# Editing a minibinder against a HEPN domain-containing protein

The target is a HEPN domain-containing protein from Actinomycetes.

Target sequence: MVLHVGAHALRRRRMQLRDSAGRVAEGGDAVTSCLLLFYAAECALKERVLIRKGLRDTSLLEPTHDLWKLAKDLGLPRRLGAALRGMQNCRTAGQPAVNVAIADLHQAWRYGVKLHVEDEKRARDLLDELITWCEQD

Starting binder: SDAEAALARLMDEFRPELIELGSVDDNLRASGSSSAAGRAEIDRRARAILRDKRRRARRIGTPEARAFAEQVKEILEELFELDLS

Backbone model:
């Protein structure tokens, strides 16, 4: 069953997920925190898409975890779009290191795959910046 | 390996270059520069980045480095609405 939700529900969920991501990070579980923050950013972007298109709920949106696909038509500053595109070149911390596309970051984090430390920091900062941008526009 | 390290350095250098190009484009759009002049400036800078990454990828010589150079072209074209053929 596919659940369709409105912008108000997405906003509430975004806030819950962002708060939880913060608490989990303070507890030392960076991978779980990143996953929660990813879903918060996804909710934020979907909320913006619904608002921009005048849609009542997500029923007409293609299901996707690709944040770039959600964001590219929202009128992001080019700097922010460039930062988001840079996440599609994140490297895992393991051996061998593997490139992870933005559409697959959530899956990597769901299975506990840790990113290279600089890519993890960059991803967290970007996800926070995306959420903040969505809240102010 | 040395090739893997060289490619990692290219990737690490490209990210801030990409972000800076985005900032330049934002500033040109905000400054009231003519659309044609601003687009030409972005095109010129994007071509310089691509030329550098292609040259260095060729020096590395691996399939992975060649694939990255093609990815650089695709990213620049998509983000900045350019044709870098």
């Amino acid at each position: 069953m596919v659940l369709h939700v409105g912008a108000h529900a997405l906003r509430r969920r975004r806030m819950q997920l962002r708060d939880s991501a913060g608490r989990v990070a303070e507890g030392g579980d960076a991978v779980t925190s990143c996953l929660l923050l990813f879903y918060a950013a996804e909710c934020a972007l979907k909320e913006r898409v619904l608002i921009r298109k005048g849609l009542r709920d997500t029923s007409l949106l293609e299901p996707t975890h690709d944040l770039w696909k959600l964001a590219k038509d929202l009128g992001l500053p080019r700097r922010l779009g460039a930062a988001l595109r840079g996440m599609q070149n994140c490297r895992t911390a393991g051996q061998p290191a593997v490139n992870v596309a933005i559409a697959d970051l959530h899956q990597a984090w769901r299975y506990g795959v840790k990113l290279h430390v600089e890519d993890e920091k960059r991803a967290r900062d970007l996800l926070d910046e995306l959420i903040t941008w969505c809240e102010q526009d | 390996s040395d090739a893997e390290a060289a490619l990692a350095r290219l990737m690490d250098e490209f990210r801030p270059e990409l972000i800076e190009l985005g900032s330049v484009d934002d500033n040109l759009r905000a400054s009231g520069s003519s659309s044609a002049a601003g687009r030409a400036e972005i095109d010129r800078r994007a071509r310089a980045i691509l030329r550098d990454k292609r040259r260095r990828a060729r020096r590395i010589g691996t399939p992975e480095a060649r694939a990255f150079a093609e990815q650089v072209k695709e990213i620049l074209e998509e983000l900045f609405e350019l044709d870098l053929s």

All structures and binding outcomes here are computational predictions, and none has been measured.

## 1. Glutamate in place of Ile75

Ile75, in the binder's third helix, rests against target Arg85. Glutamate here is predicted to improve binding, and this mutant becomes the running best. The new side chain keeps the packing and adds a salt bridge to Arg85, which probably explains the gain.

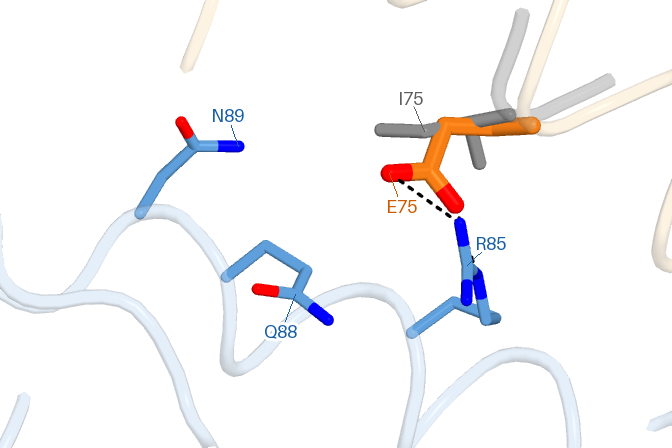
Glutamate (orange) in place of Ile75 (gray), with target Arg85, Gln88 and Asn89 (blue). In every panel, a dashed line is a polar contact in that particular model; the discussion ignores those that don't recur across predictions.

## 2. Glutamine in place of Glu81

Glu81, on a binder loop, forms a salt bridge with target Arg78. Glutamine leaves predicted binding about the same and is not kept. The neutral amide only grazes Arg78, suggesting that this bridge is dispensable.

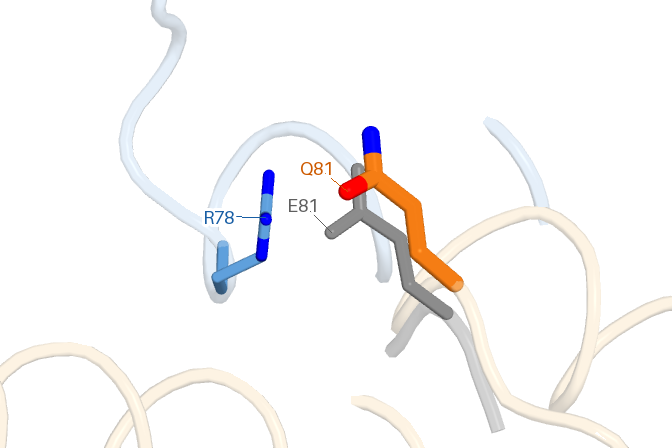
Glutamine in place of Glu81, with target Arg78.

## 3. Phenylalanine in place of Leu18

Leu18, in the binder's first helix, sits against target Ala82. The edit is predicted to improve binding and joins Glu75 in the running best. Phenylalanine reaches both Ala82 and Arg85 of the target, so its larger ring probably covers more of that helix.

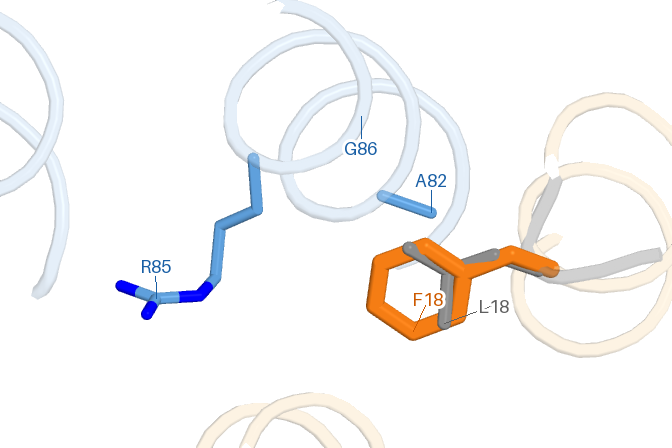
Phenylalanine in place of Leu18, with target Ala82, Arg85 and Gly86.

## 4. Aspartate in place of Ile19

Neighbouring Ile19 touches target Arg79, Ala82 and Ala83. Aspartate is predicted to impair binding severely and is dropped. No reliable pose emerges, but a short, charged side chain is probably a poor partner for two nonpolar alanines, even with an arginine nearby.

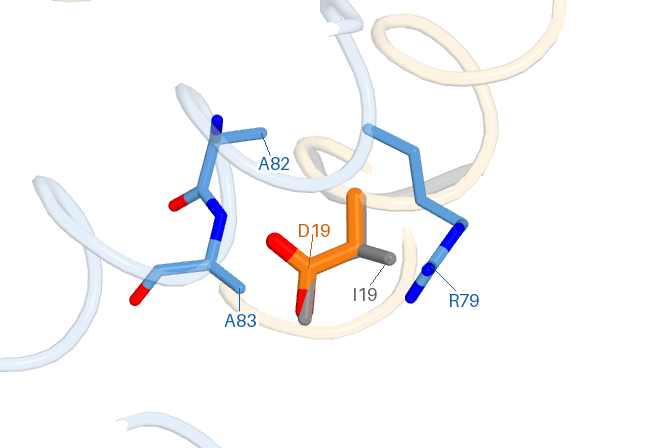
Aspartate in place of Ile19, overlaid on the earlier pose with target Arg79, Ala82 and Ala83.

## 5. Isoleucine in place of Asp26

Asp26, in the first helix, contacts target Pro77 and Arg78 and hydrogen-bonds to the backbone of Arg78 and Arg79. This edit is predicted to impair binding greatly. The mutant cannot be placed with confidence, plausibly because isoleucine's side chain cannot accept those hydrogen bonds.

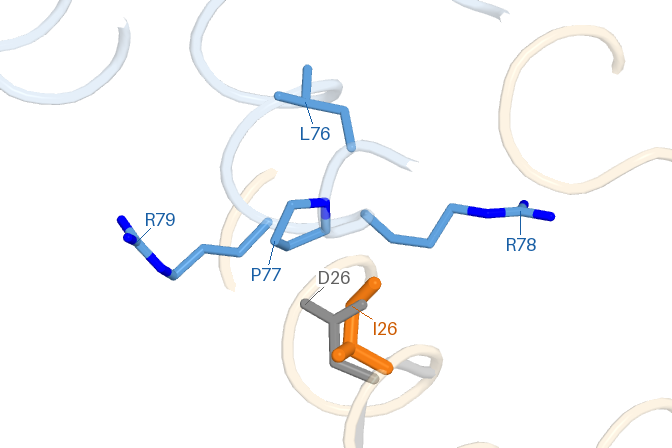
Isoleucine in place of Asp26, overlaid on the earlier pose with target Pro77, Arg78 and Arg79.

## 6. Glycine in place of Ile19, glutamine in place of Asp26

Ile19 covers target Arg79, Ala82 and Ala83, while Asp26 holds the backbone of Arg78 and Arg79. Together the edits are predicted to impair binding sharply. The pose is uncertain, and lost packing, disturbed hydrogen bonds or both could be responsible.

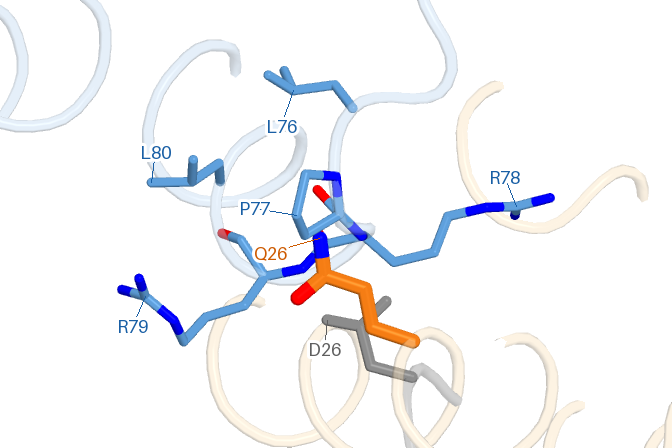
Glutamine in place of Asp26, overlaid on the earlier pose with target Pro77, Arg78 and Arg79.

## 7. Tryptophan in place of Arg39

Arg39, in the binder's second helix, lies near the like charge of target Arg78. Tryptophan is predicted to impair binding heavily, so arginine stays. There is no dependable pose, and the old contact does not explain the loss, since removing a repulsion might have helped.

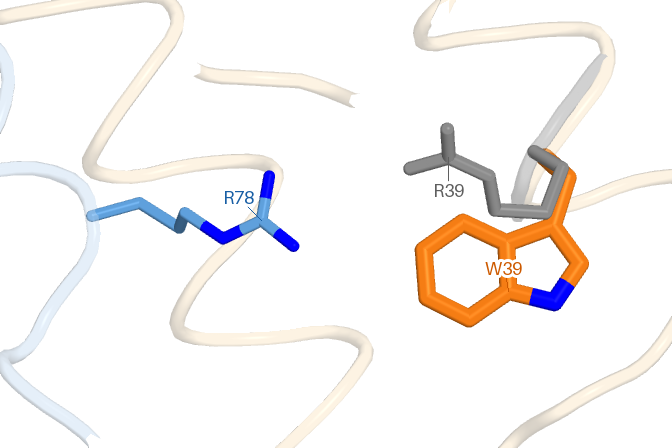
Tryptophan in place of Arg39, overlaid on the earlier pose with target Arg78.

## 8. Tryptophan in place of Phe80

Phe80, in the third helix, leans on target Arg78. The edit is predicted to impair binding by a wide margin. Tryptophan hardly meets Arg78, binder Glu81 loses its salt bridge there, and binder Glu75 stops packing against target Arg85. The larger ring seems to unsettle the surrounding interface.

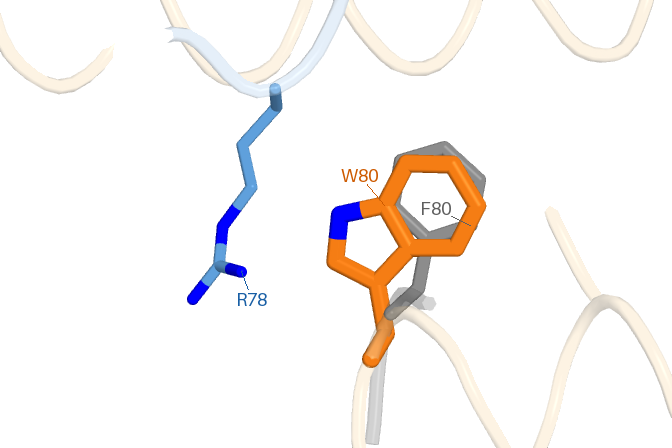
Tryptophan in place of Phe80, with target Arg78.

## 9. Glutamine in place of Met11

In the running best, Met11 of the first helix touches Asn89 on a target loop. Predicted binding is essentially unchanged with glutamine, and methionine stays. Glutamine finds no lasting contact, while binder Glu78 gains a salt bridge to target Arg85. Either the Asn89 contact matters little or the changes offset each other.

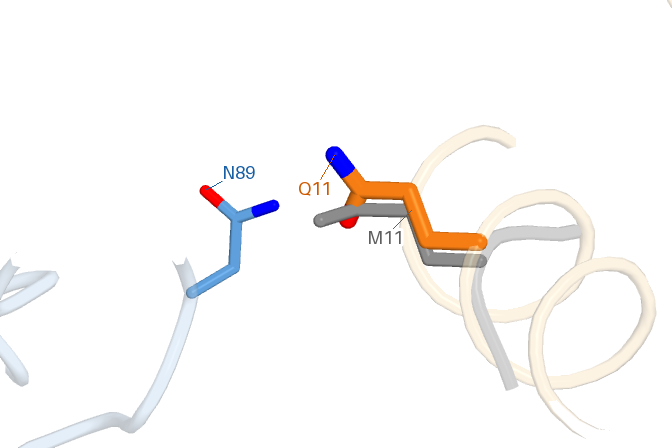
Glutamine in place of Met11, with target Asn89.

## 10. Leucine in place of Asp26, aspartate in place of Leu79

Asp26 hydrogen-bonds to the target backbone, and Leu79, in the binder's third helix, nestles among target Trp68, Arg78, Gly81 and Ala82. The pair is predicted to impair binding severely. No trustworthy pose results. Either edit could be at fault, as one removes hydrogen-bond acceptors and the other puts charge on a largely nonpolar patch.

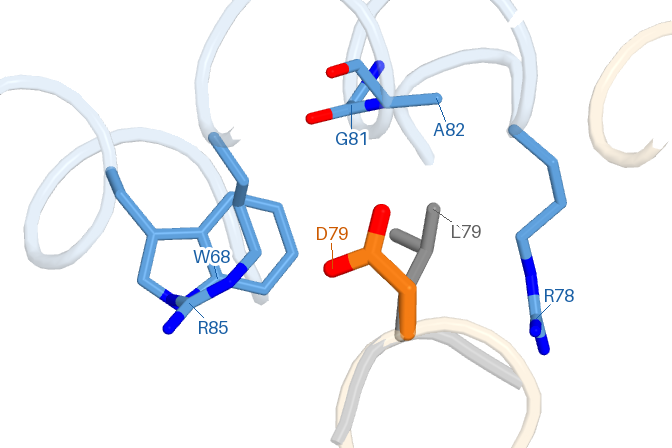
Aspartate in place of Leu79, overlaid on the earlier pose with target Trp68, Arg78, Gly81 and Ala82.

## 11. Glutamate in place of Asp26

Asp26 fits against target Pro77 and Arg78 and bonds to the backbone of Arg78 and Arg79. Lengthening it by one carbon is predicted to impair binding greatly. Glutamate keeps only the Pro77 contact, and binder Glu81 loses its salt bridge, although binder Asp12 gains one with target Arg91. Charge alone is apparently insufficient, and the backbone bonds seem to need aspartate's exact reach.

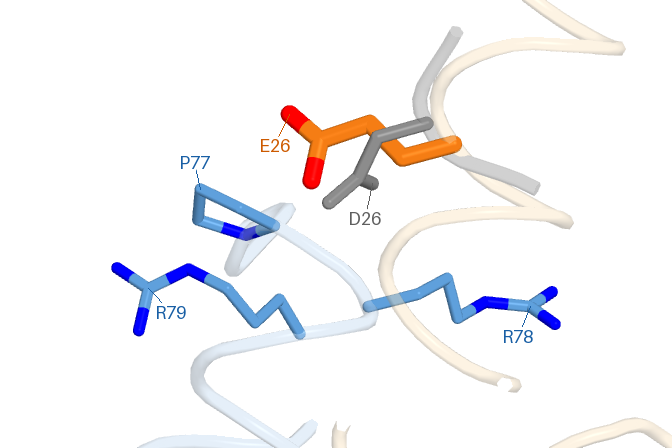
Glutamate in place of Asp26, with target Pro77, Arg78 and Arg79.

## 12. Tyrosine in place of Ser23

Ser23, in the first helix, just brushes target Arg79. Tyrosine is predicted to impair binding and is not kept. Its ring lies against Arg79, but binder Met11 loses target Asn89, so the added bulk may shift the helix.

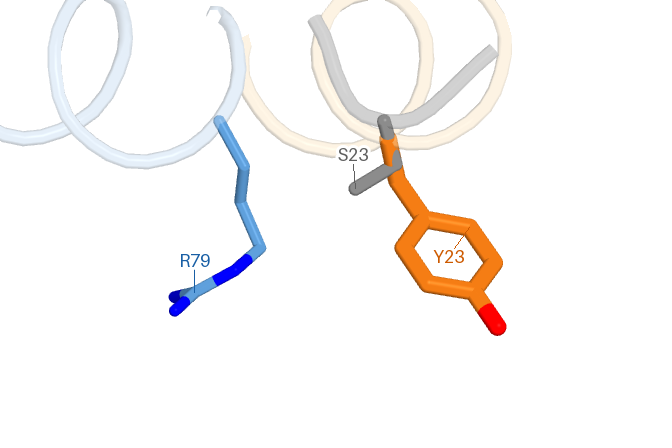
Tyrosine in place of Ser23, with target Arg79.

## 13. Tryptophan in place of both Asp25 and Leu79

Asp25, in the first helix, forms a salt bridge with target Arg78, and Leu79 occupies the patch beside target Trp68. The double edit is predicted to impair binding sharply. Binder Trp25 touches Arg78 without the bridge, while Trp79 keeps leucine's contacts and adds a hydrogen bond to the Arg78 backbone. Lost charge pairing and excess bulk are both plausible causes, and this mutant cannot separate them.

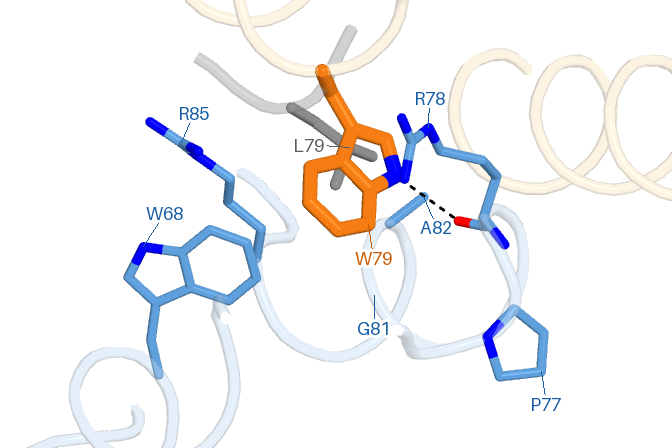
Tryptophan in place of Leu79, with target Trp68, Arg78, Gly81 and Ala82.

## 14. Aspartate in place of Glu13

Glu13, in the first helix, has no stable contact with the target. The edit makes little difference to predicted binding, and the running best stands. Aspartate also finds no partner, as expected of a position outside the interface.

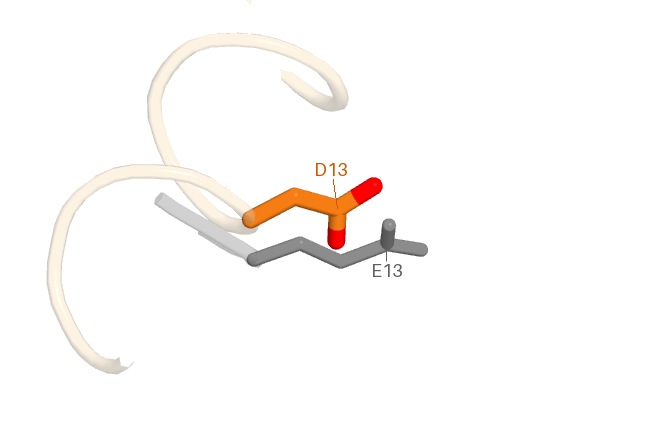
Aspartate in place of Glu13, with no target residue close enough to draw.

## 15. Tyrosine in place of Gly22

Gly22, in the first helix, lightly touches target Arg78 and Arg79. Tyrosine is predicted to impair binding heavily. The mutant has no convincing pose. The chains probably pass too closely here to admit a large ring.

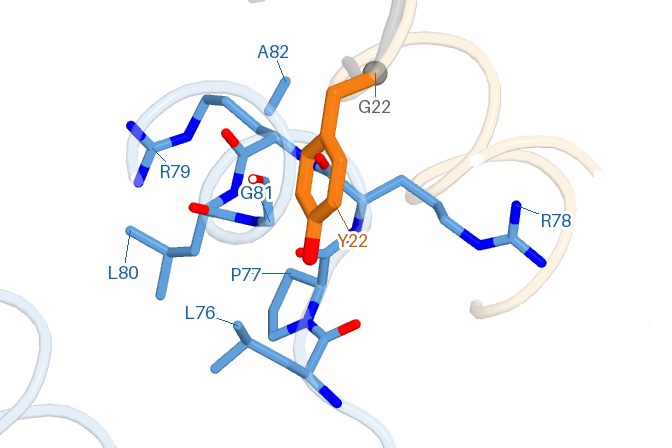
Tyrosine in place of Gly22, overlaid on the earlier pose with target Leu76 through Ala82.

## 16. Asparagine in place of Leu79

Leu79 contacts target Trp68, Arg78, Gly81 and Ala82, and its backbone hydrogen-bonds to Arg78. The edit is predicted to impair binding severely. The pose becomes unreliable. Asparagine is close to leucine in size, so its polarity is the likelier problem on this patch.

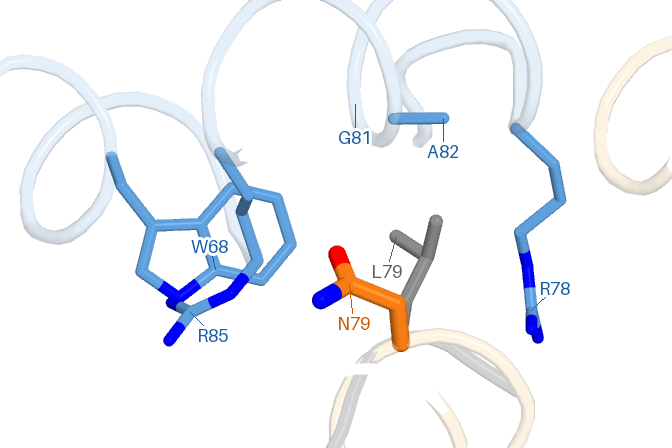
Asparagine in place of Leu79, overlaid on the earlier pose with target Trp68, Arg78, Gly81 and Ala82.

## 17. Arginine in place of Ser23, valine in place of Leu79

Ser23 skims target Arg79, and Leu79 sits among target Trp68, Arg78, Gly81 and Ala82. These edits are predicted to improve binding, and both enter the running best. Arg23 lies against target Arg79 despite their like charges. Val79 trades packing against target Arg78 for Arg85 and keeps the backbone hydrogen bond.

Elsewhere, binder Phe18 reaches target Gly86 and binder Glu78 pairs with target Arg85, while binder Ile19 leaves target Ala82. The binder may be seated better, though this mutant alone cannot credit either edit.

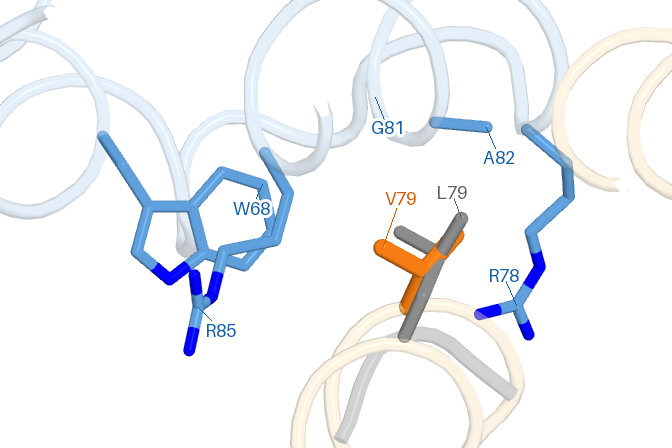
Valine in place of Leu79, with target Trp68, Arg78, Gly81, Ala82 and Arg85.

## 18. Leucine in place of Val79

Val79 touches target Trp68, Gly81, Ala82 and Arg85. Restoring leucine while keeping binder Arg23 is predicted to impair binding, so valine stays. Leucine resumes its earlier contacts, and those just gained by binder Phe18 and Glu78 disappear. This isolates a benefit from valine, whose smaller side chain probably lets its neighbours settle against the target.

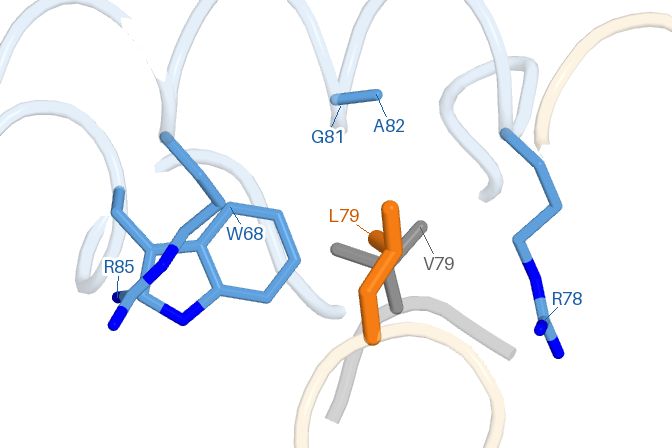
Leucine in place of Val79, with target Trp68, Arg78, Gly81, Ala82 and Arg85.

## 19. Tryptophan in place of Ile19

Ile19 now rests on target Arg79 and Ala83. Tryptophan is predicted to impair binding greatly. It touches target Ala82 and Ala83 but gives up Arg79, and binder Arg15 no longer packs against target Arg122. Size and shape appear to matter here as well as nonpolar character.

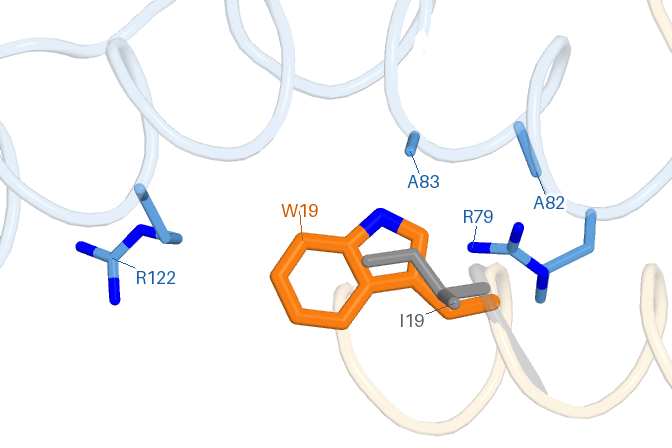
Tryptophan in place of Ile19, with target Arg79, Ala82, Ala83 and Arg122.

## The overall best and what the target favors

The overall best is mutant 17, which differs from the starting binder by Phe18, Arg23, Glu75 and Val79. It is predicted to bind far better than the start, with a confidently modelled interface.

Final binder: SDAEAALARLMDEFRPEFIELGRVDDNLRASGSSSAAGRAEIDRRARAILRDKRRRARRIGTPEARAFAEQVKEELEEVFELDLS

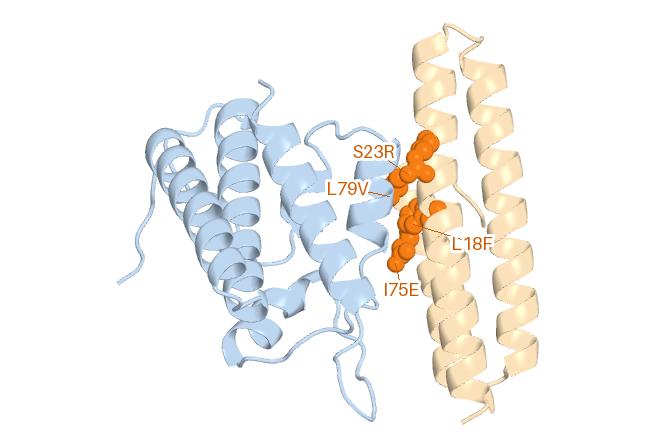
The final complex, with the target pale blue, the binder pale orange and side chains that differ from the start as orange spheres.

The predictions favor a binder that covers the target's nonpolar surface at Trp68, Gly81, Ala82 and Ala83 with side chains of fitting size: phenylalanine at binder position 18, isoleucine at 19 and valine at 79. They strongly favor aspartate at binder position 26, where it bonds to the target backbone and even glutamate is a poor substitute.

Around this core, acids meet the target's arginines. Binder Glu75 and Glu78 pair with target Arg85, and binder Asp25 and Glu81 with target Arg78. Of these, only Glu75 shows a predicted benefit on its own, and the charge of Glu81 seems optional. The separate value of binder Arg23 is unresolved.

The predictions disfavor aspartate at binder position 19, polar side chains at 79, tyrosine at 22 or 23, and tryptophan at 19, 39 or 80. They support keeping binder Gly22, Arg39 and Phe80, and generally reward a close fit over added bulk.